# A nanobody against a bacterial DUF177 domain-containing protein

The target, a bacterial DUF177 domain-containing protein: MRLFIEQIKEPQNIAFEFCPEECDVPEDIGALTKPIRFEAHVERIQQDIHISGRIAAQVQMTCSRCLMPHKERLDEPFEVMYLPGAVDEKKNLEEIELEEEDLNVSYYHGDFISLTDLVREQLLLMLPIKPLCRENCKGLCPSCGKDLNEGECQCSLDIGDPRLSVLKKLLHT

The starting binder, a 114-residue nanobody: QVQLVESGGGLVQAEGSLRLSCLVSGDIPSLYALGWYRQAPGKQREFVARIFSSGSIEYADSVRGRFTISKDNSKKTLYLQMGSLQPEDTAVYYCRLRGLWDYWGQGTQVTVSS

Backbone model:
Amino acid sequence: MRLFIEQIKEPQNIAFEFCPEECDVPEDIGALTKPIRFEAHVERIQQDIHISGRIAAQVQMTCSRCLMPHKERLDEPFEVMYLPGAVDEKKNLEEIELEEEDLNVSYYHGDFISLTDLVREQLLLMLPIKPLCRENCKGLCPSCGKDLNEGECQCSLDIGDPRLSVLKKLLHT
Amino acid sequence: QVQLVESGGGLVQAEGSLRLSCLVSGDIPSLYALGWYRQAPGKQREFVARIFSSGSIEYADSVRGRFTISKDNSKKTLYLQMGSLQPEDTAVYYCRLRGLWDYWGQGTQVTVSS
């Protein structure tokens, strides 16, 4: 999906749904389970393009404690300023009043902005660092691997496999 | 597994320049963001600049025009060229690779004296 610069004449609202196949999200990131919703307000000031909106997605991820698959719902705002890469007299934002402290600046080259790339990049930044199926997930028994959310195991806590002890420490971080 | 090692920090006078490097080792995912963050004393860690696997580059507005991020794929090294440095740029600078996992380097101190 491409946003052509010359087609931006006045402020406009755009909305798209991206099929999981259109975003080409690698399997090691997670599996998109529904179309990605993209909504944005687009404004052009001379050659500078301001895009602000929301991205909503649902991604099947692996719980970092119990390793069970679960669905993560993402619905986050985003904001990016695109400057022309070849126009040096326009690289300052003096003509655009910046009122938000965390506004990021990117660049476009040629005559379009890739909305597919924008969605993929923003989605990557929205993913949880340590996904959990639930806040109080009990995880797996370090000795036998039982899912402790389903009940207690009968394993001794005196001495476990030293390799499992190391893994237990990593799982709590 | 990915490891990040920063270098190139130090003491520099205002209006000076400094180049940070980040050596990336291990298996880099196909979709990633690779970039720089910084943390000044008593402040929250903040975004500086990043390169996406697509080749897209982003900068924080506070460094736009003064800093240049780049990557050398053959050397597996991320760079941050910092120019027109001011005392407000004094911070620990961290290299970060975000993919499925979130990797951070140890940080390198940059001090800008007036």
């Amino acid at each position: 999906m491409r946003l052509f610069i010359e087609q931006i004449k006045e402020p406009q609202n755009i909305a798209f749904e991206f099929c999981p196949e259109e975003c080409d999200v690698p399997e090691d990131i997670g599996a998109l389970t529904k179309p990605i919703r993209f909504e944005a307000h687009v404004e052009r000031i001379q050659q500078d393009i301001h895009i602000s909106g929301r991205i909503a997605a649902q991604v099947q991820m692996t719980c970092s404690r119990c390793l069970m698959p679960h669905k993560e719902r993402l619905d986050e705002p985003f904001e990016v300023m695109y400057l022309p890469g070849a126009v040096d007299e326009k690289k300052n934002l003096e003509e655009i009043e910046l009122e938000e402290e965390d506004l990021n600046v990117s660049y476009y080259h040629g005559d379009f902005i890739s909305l597919t790339d924008l969605v993929r990049e923003q989605l990557l930044l929205m993913l949880p660092i340590k996904p959990l199926c639930r806040e109080n997930c009990k995880g797996l028994c370090p000795s036998c691997g039982k899912d402790l959310n389903e009940g207690e195991c009968q394993c001794s806590l005196d001495i476990g496999d030293p390799r499992l002890s190391v893994l237990k420490k990593l799982l709590h971080t | 597994q990915v490891q990040l090692v920063e270098s190139g920090g130090g003491l520099v006078q205002a209006e000076g320049s400094l180049r940070l490097s980040c050596l990336v080792s291990g298996d880099i995912p196909s979709l990633y963001a690779l970039g720089w963050y910084r943390q000044a004393p008593g402040k929250q860690r903040e975004f500086v600049a990043r390169i996406f696997s697509s080749g897209s580059i982003e900068y924080a507005d506070s460094v736009r025009g003064r800093f240049t991020i780049s990557k050398d794929n053959s050397k597996k090294t991320l760079y941050l060229q910092m120019g027109s440095l001011q005392p407000e740029d004094t911070a620990v600078y961290y290299c970060r690779l975000r993919g499925l996992w979130d990797y951070w380097g140890q940080g390198t101190q940059v001090t800008v004296s007036s």

The site has three parts. The binder's CDR2 runs along the target strand V105–Y107, pairing backbone to backbone. CDR2 also meets a target helix bearing E121, L124 and L125. CDR1 and CDR3 reach the target loops around P26–I29 and L127–P131.

Numbering is sequential along each chain and follows no antibody scheme. Every structure and every change in binding here is computed, not measured. Each variant is made from, and compared with, the best design so far, the incumbent.

## CDR2 between strand and helix

With E58Y on the binder, predicted affinity rises relative to the starting design. The glutamate only grazes the target, whereas the tyrosine packs against target V80 and S106 and hydrogen-bonds to E121. Binder F52 also picks up target L124, while binder L100 loses target D28. The ring probably fills underused space, and removing a negative charge near target E121 may help. Y58 is carried forward.

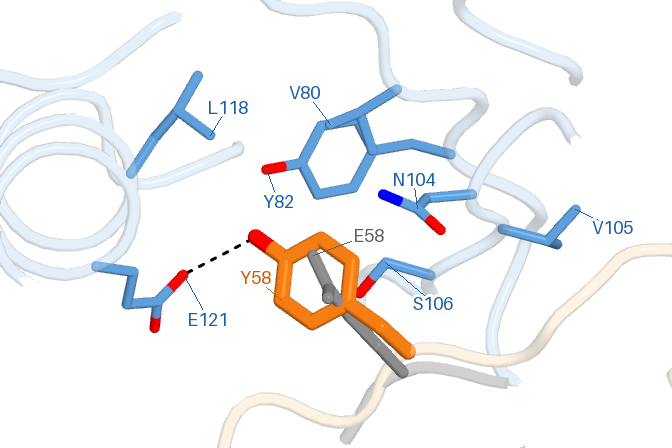
E58Y, with the old side chain gray, the new one orange and target residues, including V80, S106 and E121, blue. In every panel, a dashed line is a polar contact in that particular model; the discussion ignores those that don't recur across predictions.

The S56E variant likely binds far more loosely than the incumbent. The serine hydrogen-bonds to target E121, and with glutamate there the complex cannot be modelled reliably. A larger, acidic side chain facing a carboxylate would plausibly both crowd and repel it.

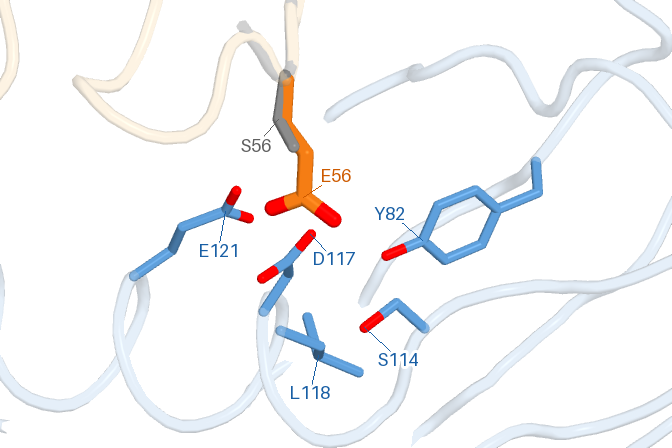
S56E laid onto the earlier design's pose, near target Y82, D117 and E121.

## CDR3 at the end of the helix

Adding R98V to the binder should make binding weaker. The arginine hydrogen-bonds to the backbone of target L127 and lies against I129. Valine does neither and settles on target L124, while binder L31 gains target R120. Those contacts apparently do not repay the loss of a long, positively charged side chain.

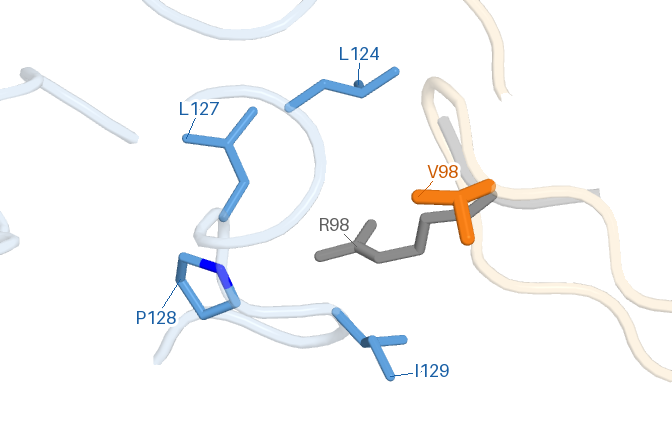
R98V beside target L124, L127, P128 and I129.

## The helix face

The binder bearing Y32F/F52N/D102L is predicted to engage the target far less tightly than the incumbent does. Beforehand, binder Y32 brushes target L124, binder F52 covers target E121, L124 and L125, and binder D102 rests on target I129. The variant has no trustworthy pose, and this comparison alone cannot divide the blame among its mutations.

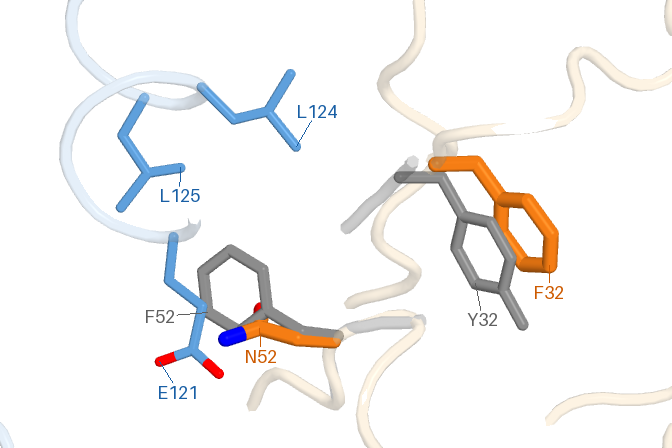
F52N and Y32F laid onto the earlier design's pose, with target E121, L124 and L125.

With S56H, modelled affinity falls far below the incumbent's. Histidine keeps the serine's hydrogen bond to target E121 and adds packing against D117 and E121, so the contacts do not explain the loss. Together with S56E, it suggests that this position needs a small side chain.

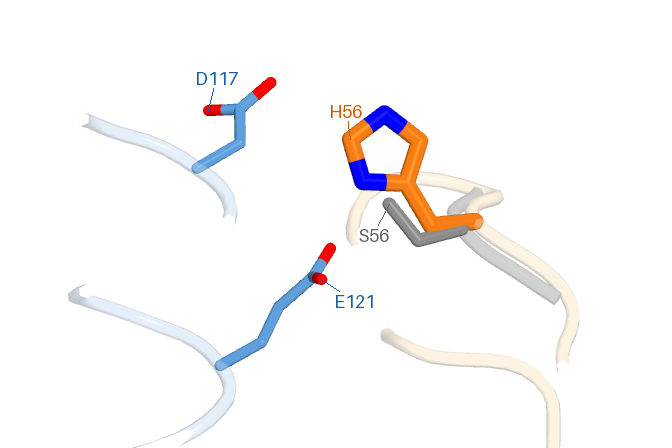
S56H with target D117 and E121.

## CDR1 and the loop around target P26

The S30P variant likely binds on a par with the incumbent, which stays in place. Serine only skims target P26 and D28, and proline makes no consistent contact. The position seems peripheral enough to tolerate a stiffer backbone without profiting from it.

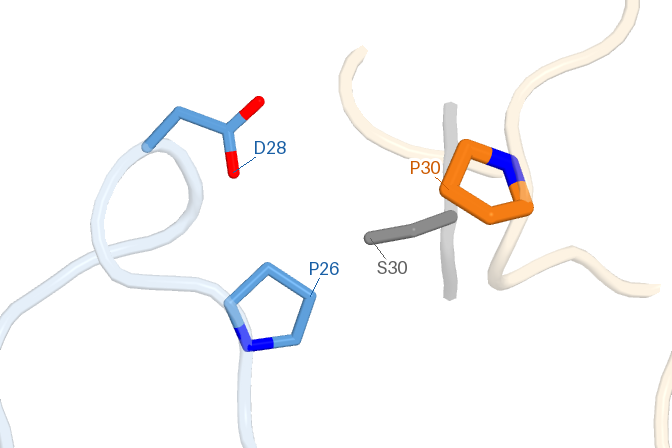
S30P near target P26 and D28.

Adding L31I should leave binding about the same, and it is not kept. Both isomers pack against target P26 and I29, although only leucine reaches L124. Either aliphatic shape appears adequate for this nonpolar patch.

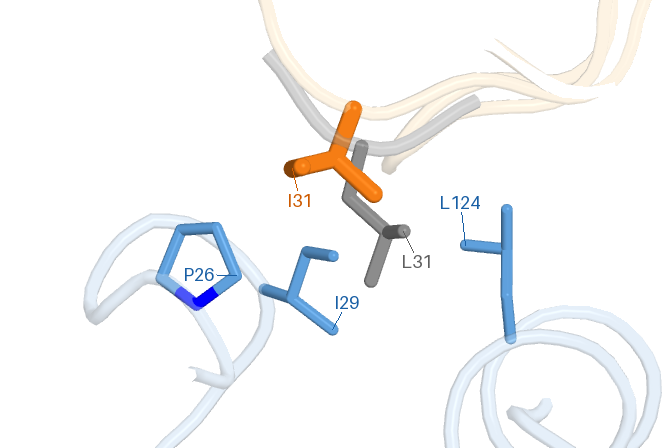
L31I with target P26, I29 and L124.

## Around target L124 and L125

The binder bearing F52N alone is expected to hold the target far less tightly than the incumbent does. Phenylalanine spreads over target E121, L124 and L125, while asparagine yields no dependable pose. A small amide is presumably a poor cover for two leucines. This mutation could account for the earlier triple variant's result, though that does not show Y32F or D102L to be harmless.

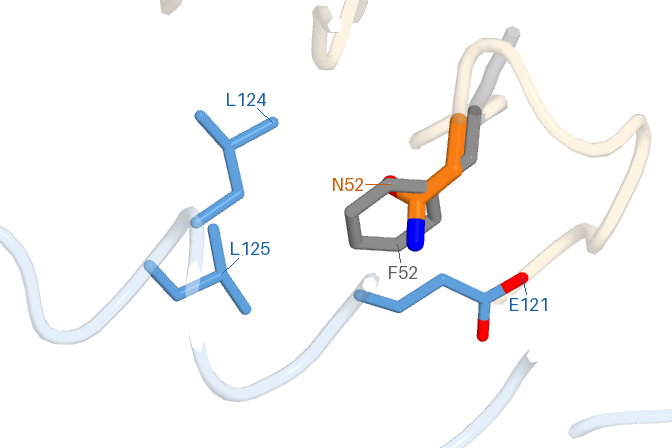
F52N laid onto the earlier design's pose, against target E121, L124 and L125.

With R98K, predicted affinity roughly matches the incumbent's, and arginine stays. Lysine gives up the hydrogen bond to target L127 and the packing on I129, merely brushing L124 and L127. Those contacts therefore look dispensable. Since valine does worse, length or positive charge may be what counts.

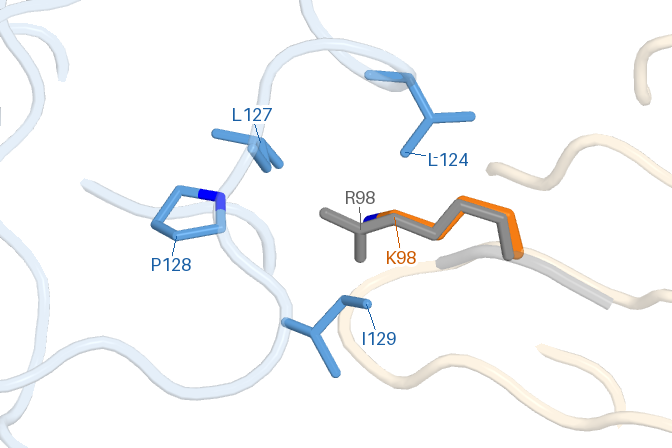
R98K beside target L124, L127, P128 and I129.

The A33Q variant is likely a far looser binder than the incumbent. Alanine sits just within reach of target L124 and L125, and with glutamine no convincing complex emerges. I suspect there is no room for a long polar side chain against these leucines. A residue that makes little contact can still be tightly constrained.

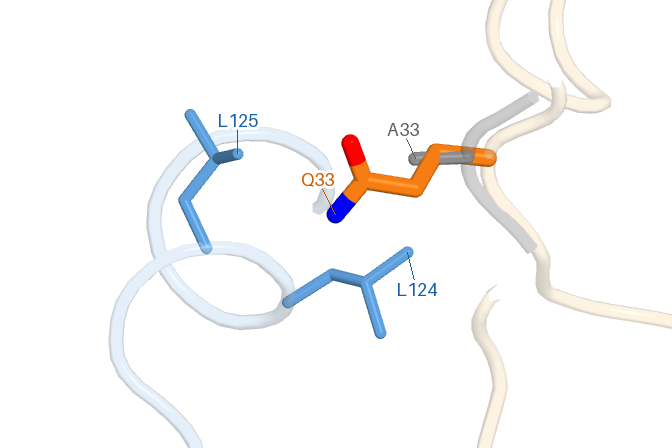
A33Q laid onto the earlier design's pose, facing target L124 and L125.

## The strand edge

Adding Y59D should make binding tighter. Aspartate keeps the tyrosine's backbone pairing with target V105 and its packing on Y107, and adds a hydrogen bond to Y107. Binder I57, Y58 and L31 gain contacts with target Y107, N104 and R120 respectively, while binder R64 and R98 lose target L83 and I129. A carboxylate is a good acceptor for a tyrosine hydroxyl, which may help seat CDR2 along the strand. D59 joins Y58 in the incumbent.

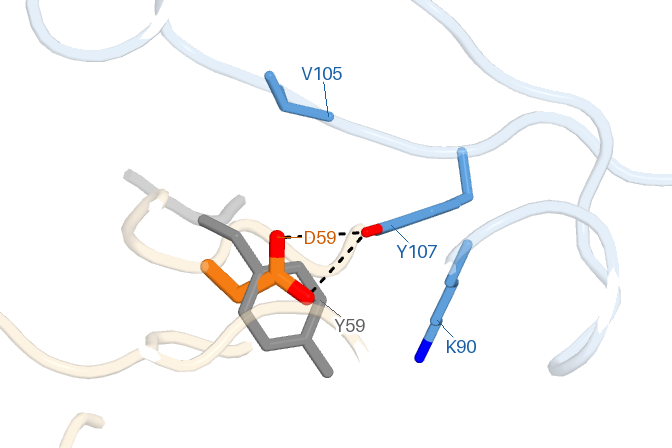
Y59D with target K90, V105 and Y107.

## CDR1 beside the helix

The binder bearing Y32M is predicted to engage the target far less tightly than the new incumbent does. Either side chain makes only glancing contact with target L124. Elsewhere, binder D59 loses its packing on target Y107 and binder R98 regains target I129, which hardly explains so large a drop. The aromatic ring may support the binder's own loops.

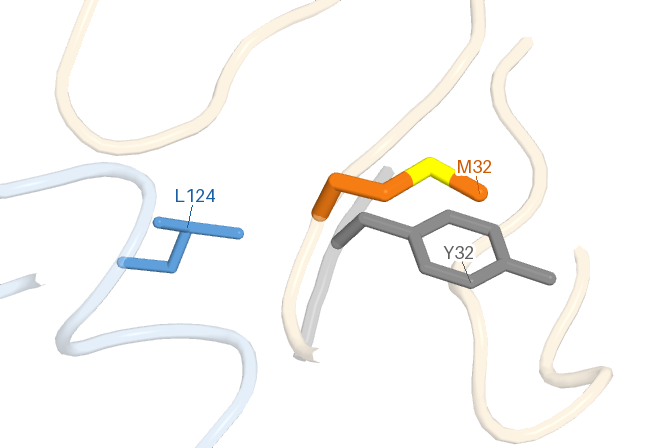
Y32M next to target L124.

## Across the loops, helix and strand

With I57W/L100R/D102E, computed affinity rises above the incumbent's. Binder W57, like the isoleucine, makes a backbone hydrogen bond to target S106 and packs on Y107. Binder E102, like the aspartate, rests on target I129. Binder R100 retains the leucine's contacts with target D28 and I29, extends to M61 and P131, and hydrogen-bonds to the backbone of I129.

Binder R64 also gains a hydrogen bond to target Y107 and binder R98 recovers target I129, while binder F52 loses target L124. The reach of R100, with its positive charge near target D28, is a tempting explanation, but no variant isolates it. All three mutations are carried forward.

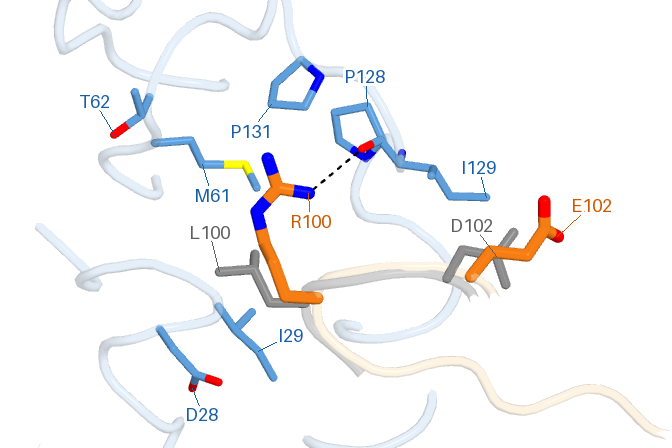
L100R and D102E among target D28, I29, M61, I129 and P131.

On this background, the F52N variant likely binds far more loosely than the incumbent. Phenylalanine here lies on target E121 and L125, and asparagine again leaves the binder without a reliable placement. The gains elsewhere apparently cannot stand in for the ring.

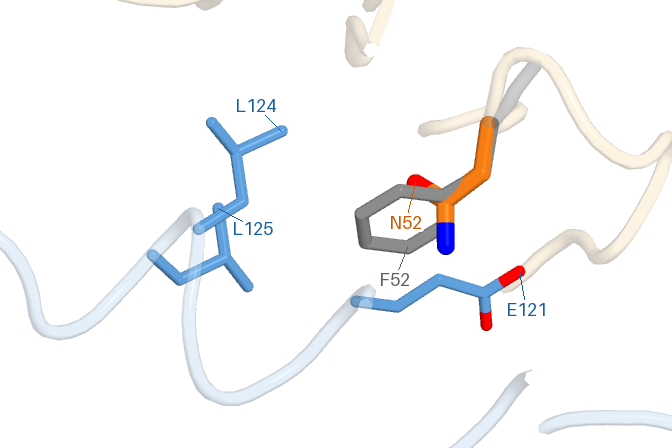
F52N laid onto the earlier design's pose, with target E121, L124 and L125.

Adding L31I/Y58E/R98E should make binding far weaker. In the incumbent, binder L31 touches target P26, I29 and L124, and binder Y58 covers target V80 and N104–S106. Binder R98 hydrogen-bonds to the backbone of target L124 and L127 and packs on I129. The variant cannot be placed with confidence. L31I was neutral earlier, so suspicion falls on undoing the favorable E58Y and on presenting an acid to backbone carbonyls with R98E, though their effects cannot be separated.

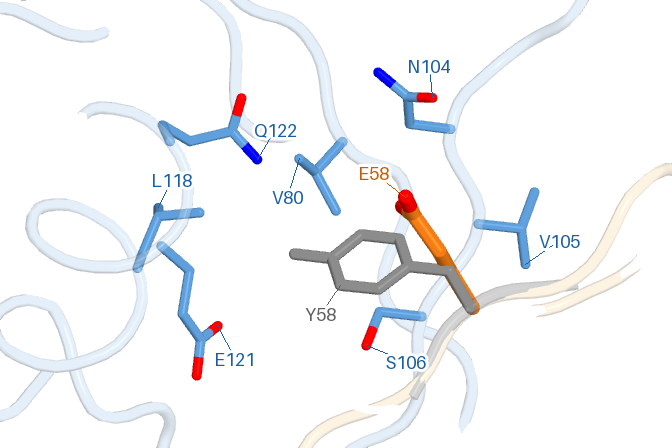
Y58E laid onto the earlier design's pose, near target V80, N104, V105, S106 and E121.

## The whole interface

The best design carries I57W/E58Y/Y59D/L100R/D102E. It is predicted to bind far better than the start, and its interface is modelled with confidence.

Its sequence is: QVQLVESGGGLVQAEGSLRLSCLVSGDIPSLYALGWYRQAPGKQREFVARIFSSGSWYDADSVRGRFTISKDNSKKTLYLQMGSLQPEDTAVYYCRLRGRWEYWGQGTQVTVSS

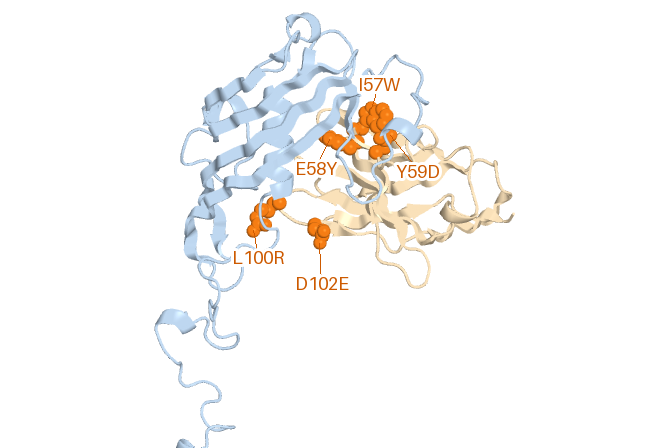
The final complex, with the target pale blue, the binder pale orange and the side chains that differ from the start as orange spheres.

Along the target strand, the predictions favor a CDR2 that keeps its backbone hydrogen bonds, with an aromatic ring at binder position 58 over target V80 and S106, and aspartate at 59 to hydrogen-bond with target Y107. On the helix they favor phenylalanine at 52 against target L125 and a small serine at 56, which shares target E121 with binder S54. At the target loops they favor an aliphatic residue at binder position 31 and a long, basic one at 98. Binder W57, R100 and E102 are supported only as a set.

The changes to avoid in the binder, on these predictions, are a small polar residue at 52, a larger residue at 56, glutamine for the alanine at 33, methionine for the tyrosine at 32, and valine or probably an acid at 98.